Client: What surface does this antibody Fv cover on its target, UniProt entry B9LUV3?

The target is: MVSLGLVVARFNDSVTEPMAEAAREAATDRDAVIVDEVSVPGAYDSPLAADRLARRDDVDAVAVVGAIVTGDTDHDHVIASATADKLTQVSLDRDTPVTFGVSGPGMSGAEARERIDKGADAAEAAIDLADELD

The starting Fv is: VH: QVQLVQSGAEVKKPGASVKVSCKGSGYTFTKYWMHWVRQAPGQRLEWIGEIYPGDSNTYYNQKFKGRVTLTVDISASTAYMELSSLRSEDTAVYYCARGKVNVRTGDYMDVWGQGTLVTVSS VL: DVVMTQSPLSLPVTPGEPASISCRSSQSLLWSHGKTYLNWYLQKPGQSPQLLIYGISNTFSGVPDRFSGSGSGTDFTLKISRVEAEDVGVYYCMQHTHFPYTFGQGTKVEIK

Structure prediction before any mutation:
């Protein structure tokens, strides 16, 4: 049984709340337990929360769900890359799987459904990694 | 006690615009989608679009793209649907409906407004 | 757009008898992770639509047990085990697996 930490970014909660719900359902379907959940303002704030969860002896893996604004600027790309890089570093530093389900604002309903599924995918990947690497 | 109360009936000429309001009460307005659905006389229901008041995320049925605008006024707990370039075929009852997301079963519309008749006649 | 086709379009019923309404989609409503997003609504005479069934088979709060939904893929069914006089109105299936969300034509249930 995998014990999971979940980090949920609040920015764009029309997207991130369904992503988080999908992650919780995926964990339940896999007989995993979410032992703690941390809410953060935005995806950029998630590495600190993920680090705090990954330090815990009762956390086997961490799933992070969030939305990042995808504008026309290099700034949005830099923020997304910095977040992913720091989450990877947390995973390596804590020897703990950390997965990142991230989505930008969608322009259609098909994109909306795809973004929600990324929350489930992040939880499933975290559980798979915890099982495989231990 | 969850209620959606819509503005009154409208009569418009072709080419005009109409703005229908929908005031929500008895729930946290910013935490639920607001859908708009219309029904022409004797016709099936037709989904227009949806808006999430908490972050203004908005999706439109492509059929209405360019003619419909969904907005919200959070301080008044009120959603608006504006339809422009009206035609006689836009004559319908327009409903607002509160949407709930369920990631296992999908979205559903659990509370509906009373409907607003918009008549477009030349 | 996904076309939803209901059958029959008119369903005269005798109180106490079962009734069945078919809904077919022009493409599969199965989404990723095995999920299918199909709902049933009832519009009673002179009223706004009301939710009966969500996610194929989940009965909404306050809806009588005589209503049930079933189906998969492209074929869906609403059943009323024992029709009551209050069940008259127009029944709509609605899909929201694919945007835009679309409704069936409606099935008018009336007492004969």
């Amino acid at each position: 049984m995998v014990s999971l930490g979940l980090v949920v970014a609040r920015f764009n909660d029309s997207v991130t709340e369904p992503m988080a719900e999908a992650a919780r359902e995926a964990a339940t379907d896999r007989d995993a337990v979410i032992v703690d959940e941390v809410s953060v303002p935005g995806a950029y704030d998630s590495p600190l929360a993920a680090d705090r969860l990954a330090r815990r002896d009762d956390v086997d893996a961490v799933a992070v769900v969030g939305a990042i604004v995808t504008g026309d600027t290099d700034h949005d790309h830099v923020i997304a890359s910095a977040t992913a890089d720091k989450l990877t570093q947390v995973s390596l530093d804590r020897d703990t799987p950390v997965t990142f389900g991230v989505s930008g604002p969608g322009m259609s309903g098909a994109e909306a459904r795809e973004r929600i599924d990324k929350g489930a995918d992040a939880a499933e990947a975290a559980i798979d990694l915890a099982d495989e690497l231990d | 006690q969850v209620q959606l109360v819509q503005s009154g009936a409208e009569v418009k000429k072709p080419g005009a615009s109409v703005k229908v309001s929908c005031k929500g009460s008895g729930y946290t307005f910013t935490k639920y989608w607001m859908h708009w659905v219309r029904q022409a006389p004797g016709q099936r229901l037709e989904w227009i679009g949806e808006i999430y008041p908490g972050d203004s995320n908005t999706y439109y049925n492509q059929k209405f793209k360019g003619r419909v605008t969904l907005t919200v006024d959070i301080s008044a707990s009120t959603a608006y649907m504006e339809l422009s370039s009206l035609r006689s075929e836009d004559t319908a009852v327009y409903y607002c409906a509160r949407g709930k997301v369920n990631v296992r079963t999908g979205d559903y519309m659990d509370v509906w407004g009373q409907g607003t008749l918009v008549t477009v006649s030349s | 757009d996904v076309v939803m086709t209901q059958s029959p379009l008119s369903l005269p019923v005798t109180p106490g008898e079962p009734a069945s309404i078919s809904c077919r989609s022009s493409q599969s409503l199965l989404w990723s992770h095995g999920k299918t997003y199909l709902n049933w609504y009832l519009q009673k005479p002179g009223q706004s639509p009301q939710l009966l069934i969500y996610g194929i088979s989940n009965t909404f709060s306050g809806v009588p047990d005589r209503f049930s939904g079933s189906g998969s893929g492209t074929d869906f069914t609403l059943k009323i085990s024992r029709v009551e006089a209050e069940d008259v109105g127009v029944y709509y299936c609605m899909q929201h697996t694919h945007f835009p969300y679309t409704f069936g034509q409606g099935t008018k249930v009336e007492i004969k």

Consultant: A mostly helical, acidic surface, spanning roughly target N12 to E25 and M107 to E124. Nonpolar P18, A22 and I116 lie among carboxylates such as E21, E25, D117 and D121, with basic R113 nearby. I label binder residues VH or VL, so unlabelled ones are the target's. Numbering is sequential along each chain. All structures and binding verdicts here come from computation, not measurement.

Client: The first replacement is VH V103R, in CDR-H3. The valine rests against target P18, E21, A22 and I116. Is this variant a poorer binder than the parent sequence, our best so far?

Consultant: Yes, it is predicted to be poorer, so the valine stays. The arginine forms salt bridges with D117 and E124 but leaves P18 and E21. Although some contacts appear elsewhere, the bridges from VH K31 to D13 and VH R104 to E25 disappear. The new charge pairs probably do not repay that rearrangement.

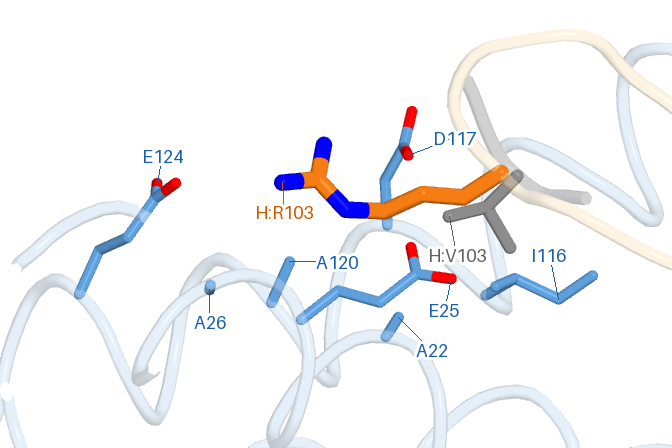
VH V103R near target A22, I116, D117 and E124, with the old side chain gray, the new one orange and target residues blue. In every panel, a dashed line is a polar contact in that particular model; a bond that most other predictions lack is treated as absent in the text.

Client: VH V103M replaces the same valine on the P18 and I116 patch. Is binding gained or reduced?

Consultant: Sharply reduced, in the prediction, and the parent sequence stands. No reliable binding pose emerges, so contacts cannot explain the loss. Being nonpolar is apparently not enough here.

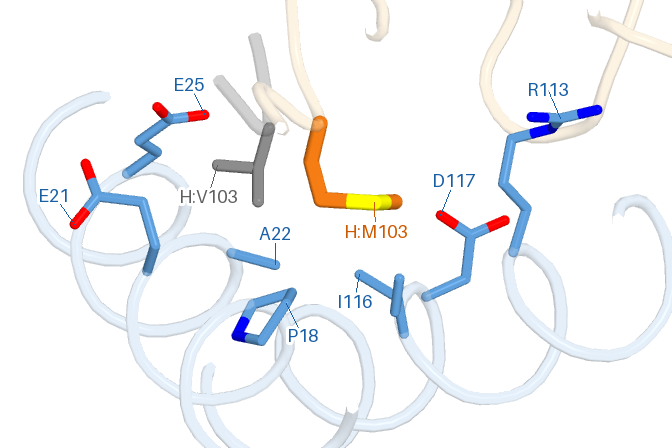
VH V103M beside target P18, E21, A22 and I116.

Client: In CDR-L1, VL H33 lies against D117 and hydrogen-bonds to D121. True or false: VL H33Q would cost the Fv some binding.

Consultant: True, a large loss is expected, and the replacement is dropped. The modelled placement is too uncertain to read. Glutamine can hydrogen-bond, but it cannot carry a positive charge, which may matter beside these acids.

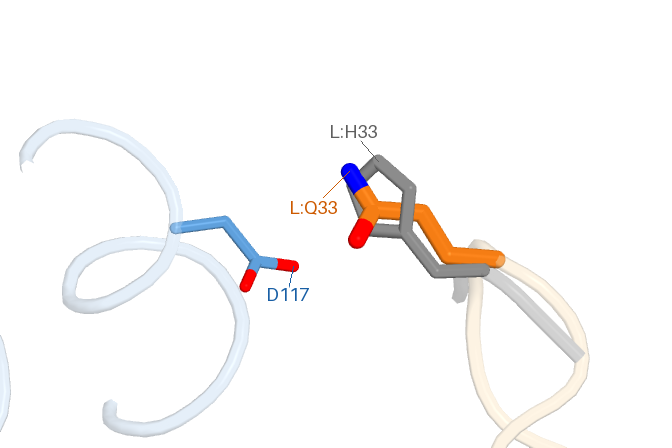
VL H33Q next to target D117.

Client: VL H33R replaces that histidine at D117 and D121 with arginine. Would this variant bind more weakly than the parent sequence, or more strongly?

Consultant: More strongly, by prediction, and it becomes the parent sequence. The arginine lies over A120 and forms salt bridges with D121 and E124. VL K35 also pairs with E25, while VH D107 and VL Y101 lose their links to R113. A long, positive side chain probably suits the neighbouring carboxylates on this helix.

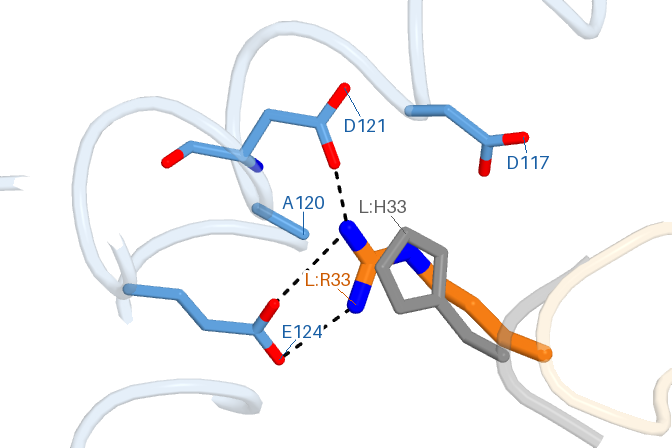
VL H33R among target D117, A120, D121 and E124.

Client: The next step combines VH K31N and VH V103Y. The CDR-H1 lysine pairs with D13, and the valine now touches P18, E21 and A22. Is this variant a poorer binder?

Consultant: No, it is computed to be about equivalent, and neither replacement is kept. The asparagine makes no lasting contact. The tyrosine spreads over E21, A22, E25 and I116 and hydrogen-bonds to D117. A gain there might offset the lost salt bridge, but this step cannot separate the two.

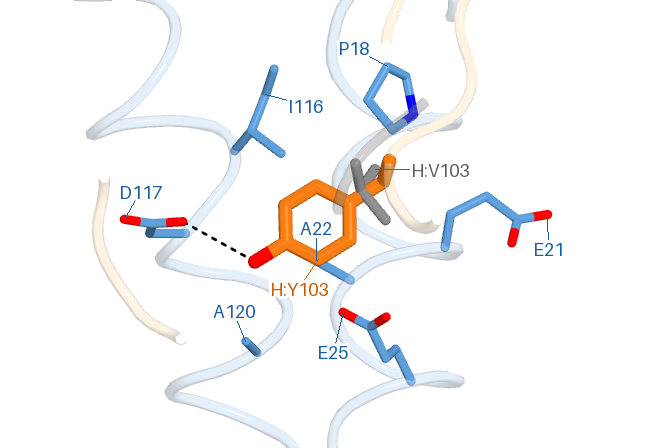
VH V103Y against target E21, A22, E25, I116 and D117.

Client: VH Y52, in CDR-H2, sits against D13 and S14 and hydrogen-bonds to D13. Is binding gained or reduced with VH Y52R?

Consultant: Predicted binding is greatly reduced, so the tyrosine remains. There is no dependable pose to show why. An acid nearby, here D13, does not guarantee that arginine will fit.

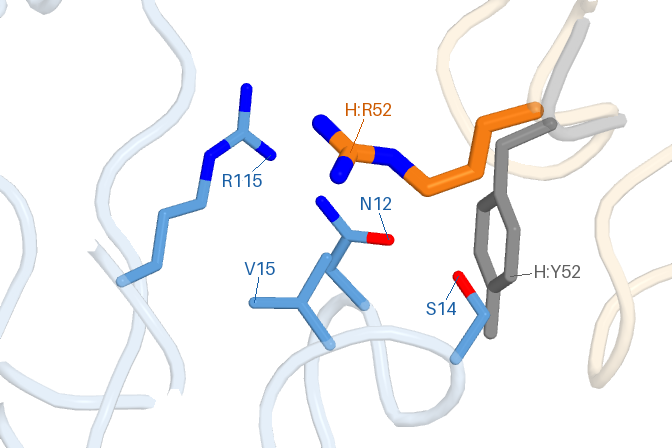
VH Y52R near target N12, S14, V15 and R115.

Client: Now take VH Y59S with VH V103M. The CDR-H2 tyrosine touches A112 and hydrogen-bonds to R115, while the valine meets P18, E21 and A22. True or false: this pair would cost binding.

Consultant: True, much of the computed binding is lost, and both are discarded. The Fv has no trustworthy placement. VH V103M is also damaging alone, so it may be responsible, and the serine's effect remains unknown.

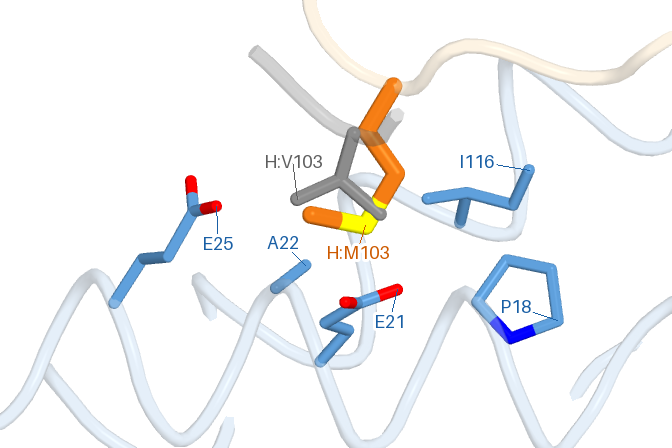
VH V103M facing target P18, E21, A22, E25 and I116.

Client: VH W33T removes a CDR-H1 ring resting on S14, and VH Y59Q replaces the tyrosine at A112 and R115. Would a variant with both bind more weakly or more strongly?

Consultant: Far more weakly, the prediction says, leaving the parent sequence unchanged. No clear pose is available. Removing two aromatic side chains may strip away useful packing, but neither can be blamed individually.

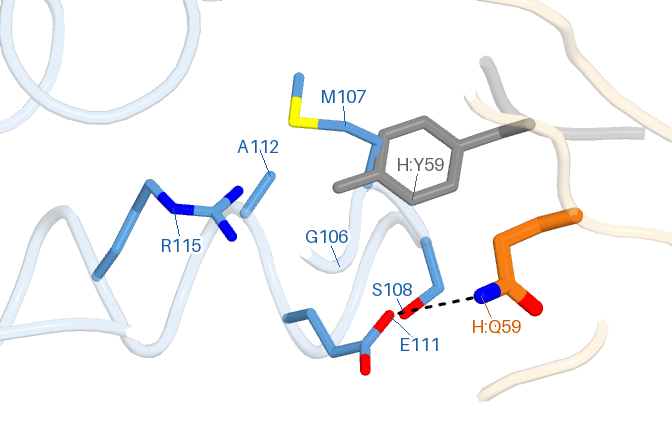
VH Y59Q beside target M107, S108, A112 and R115.

Client: Next come VH V103Y and VL F99Y together. The valine contacts P18, E21 and A22, and the CDR-L3 phenylalanine touches G109. Is this a poorer binder than the parent sequence?

Consultant: No, it is predicted to be better, and both replacements carry forward. VH Y103 covers E21, E25 and I116, VL Y99 reaches A110 as well as G109, and VL W31 adds contact with E114. Broader packing is a plausible reason, though neither tyrosine is tested alone.

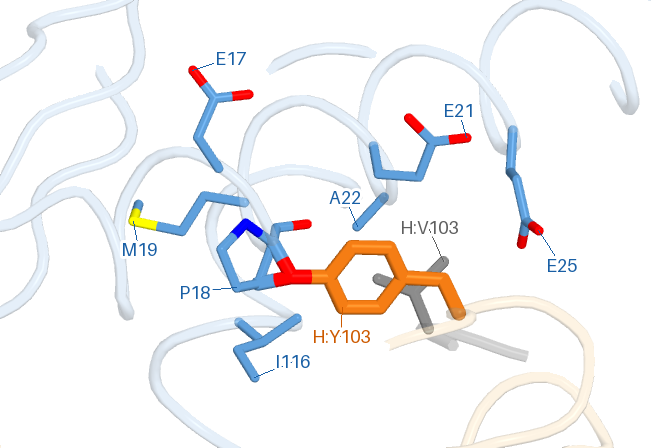
VH V103Y alongside target P18, E21, E25 and I116.

Client: With that tyrosine lying across E21, E25 and I116, is binding gained or reduced by VH Y103D?

Consultant: Reduced, as modelled, so the tyrosine is retained. The aspartate touches A22 and I116 but puts a negative charge close to E25 and D117. Repulsion and the loss of the ring probably both contribute.

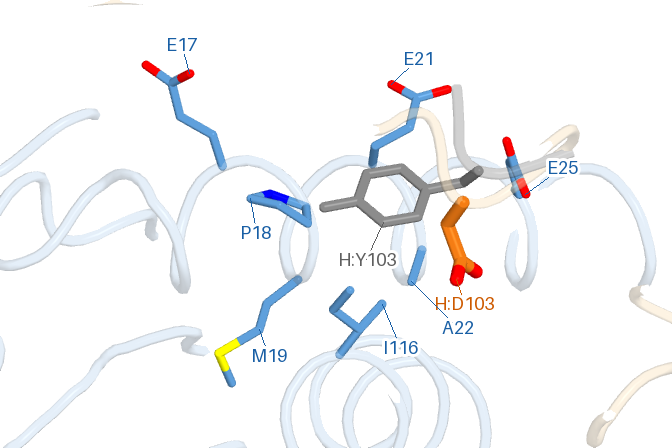
VH Y103D near target E21, A22, E25 and I116.

Client: VH V101, also in CDR-H3, has no persistent target contact in the parent sequence. True or false: VH V101W would cost some binding.

Consultant: False, it is expected to gain binding, and it joins the parent sequence. The tryptophan reaches P18, R113 and I116, and the backbone of VH Y103 gains a hydrogen bond to E21. The large ring likely fills space that valine leaves open, outweighing the lost packing of VH R104 on E25 and a lost hydrogen bond from VL H96 to R113.

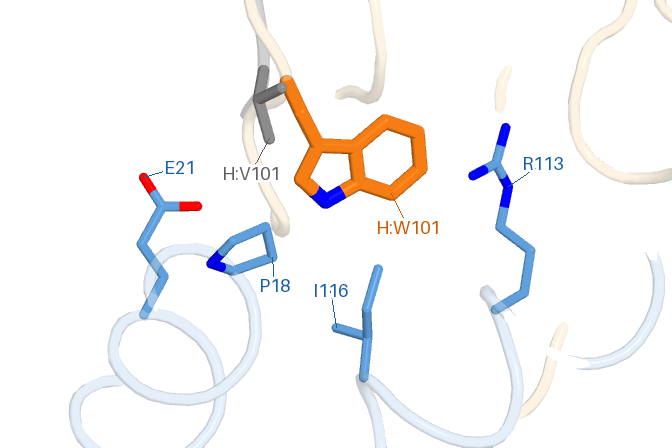
VH V101W with target P18, E21, R113 and I116.

Client: VL R33H restores the starting histidine where arginine touches A120 and pairs with D121 and E124. Would binding be weaker or stronger?

Consultant: Weaker, according to the prediction, so arginine stays. Histidine touches D117 and A120 and hydrogen-bonds to D121, but both salt bridges go. VH Y52 also loses D13, and VH R104 its bridge to E25. This supports the inference that a positive charge helps at VL 33.

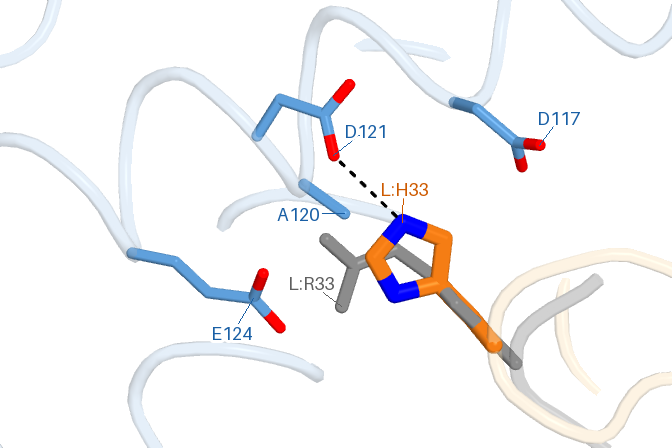
VL R33H opposite target D117, A120, D121 and E124.

Client: Consider VH Y52S with VL R33K. The tyrosine contacts D13 and S14, and the arginine A120, D121 and E124. Is this variant a poorer binder?

Consultant: No, its predicted binding is about equal, and the parent sequence is kept. Lysine preserves both salt bridges, while serine hydrogen-bonds to N12 and S14. The Fv shifts, with VH W33 gaining contacts at S14, V15 and A112 as VH D55 loses its hydrogen bonds to S14. The conserved charge and this resettling may explain the tolerance.

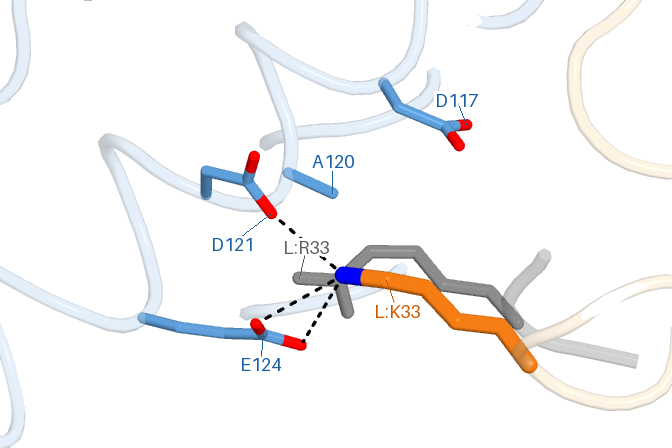
VL R33K by target D117, A120, D121 and E124.

Client: VH Y59 now lies along S108, G109 and A112. Is binding gained or reduced with VH Y59T?

Consultant: Neither, it is essentially unchanged in the prediction, and the replacement is not adopted. Threonine only grazes M107, while VH N102 gains a hydrogen bond to E21, VH R104 settles against E25 and VL W31 meets A110. These contacts may compensate, or the ring may contribute little.

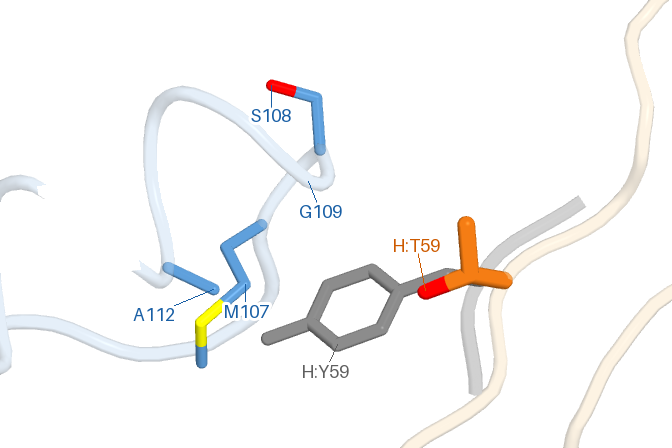
VH Y59T near target M107, S108, G109 and A112.

Client: Which variant ranks highest overall?

Consultant: The one carrying VH V101W, VH V103Y, VL H33R and VL F99Y. It is predicted to bind far better than the start, with a confidently modelled interface.

Its sequence is: VH: QVQLVQSGAEVKKPGASVKVSCKGSGYTFTKYWMHWVRQAPGQRLEWIGEIYPGDSNTYYNQKFKGRVTLTVDISASTAYMELSSLRSEDTAVYYCARGKWNYRTGDYMDVWGQGTLVTVSS VL: DVVMTQSPLSLPVTPGEPASISCRSSQSLLWSRGKTYLNWYLQKPGQSPQLLIYGISNTFSGVPDRFSGSGSGTDFTLKISRVEAEDVGVYYCMQHTHYPYTFGQGTKVEIK

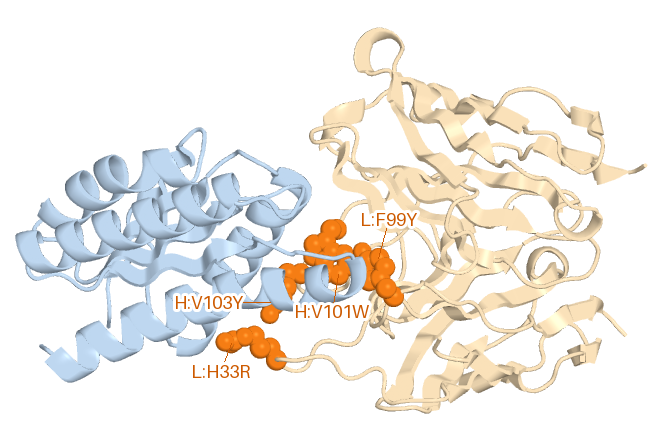
The whole final complex, with the target pale blue, the binder pale orange and side chains that differ from the start as orange spheres.

Client: What does this target want from a binder?

Consultant: The predictions favor a long, positive side chain at VL 33, facing D121 and E124. Arginine has the clearest support, and lysine is tolerated in combination. They also favor aromatic bulk in CDR-H3: tryptophan at VH 101 over P18, R113 and I116, and tyrosine at VH 103 over E21, A22, E25 and I116. That tyrosine shares its credit with VL Y99, which lies against G109 and R113.

Around these, VL W31 and VL S32 hydrogen-bond to D117, VH R104 and VL K35 pair with E25, and VH D55 and VH N57 hold S14, though no step tests them. VH 59 accepts threonine, and VH 52 accepts serine alongside VL R33K.

The predictions argue against glutamine or histidine at VL 33, against aspartate, methionine or arginine at VH 103, against arginine at VH 52, and against combining VH W33T with VH Y59Q. Even on this acidic surface, they favor added positive charge only where it seems to fit the surrounding interface.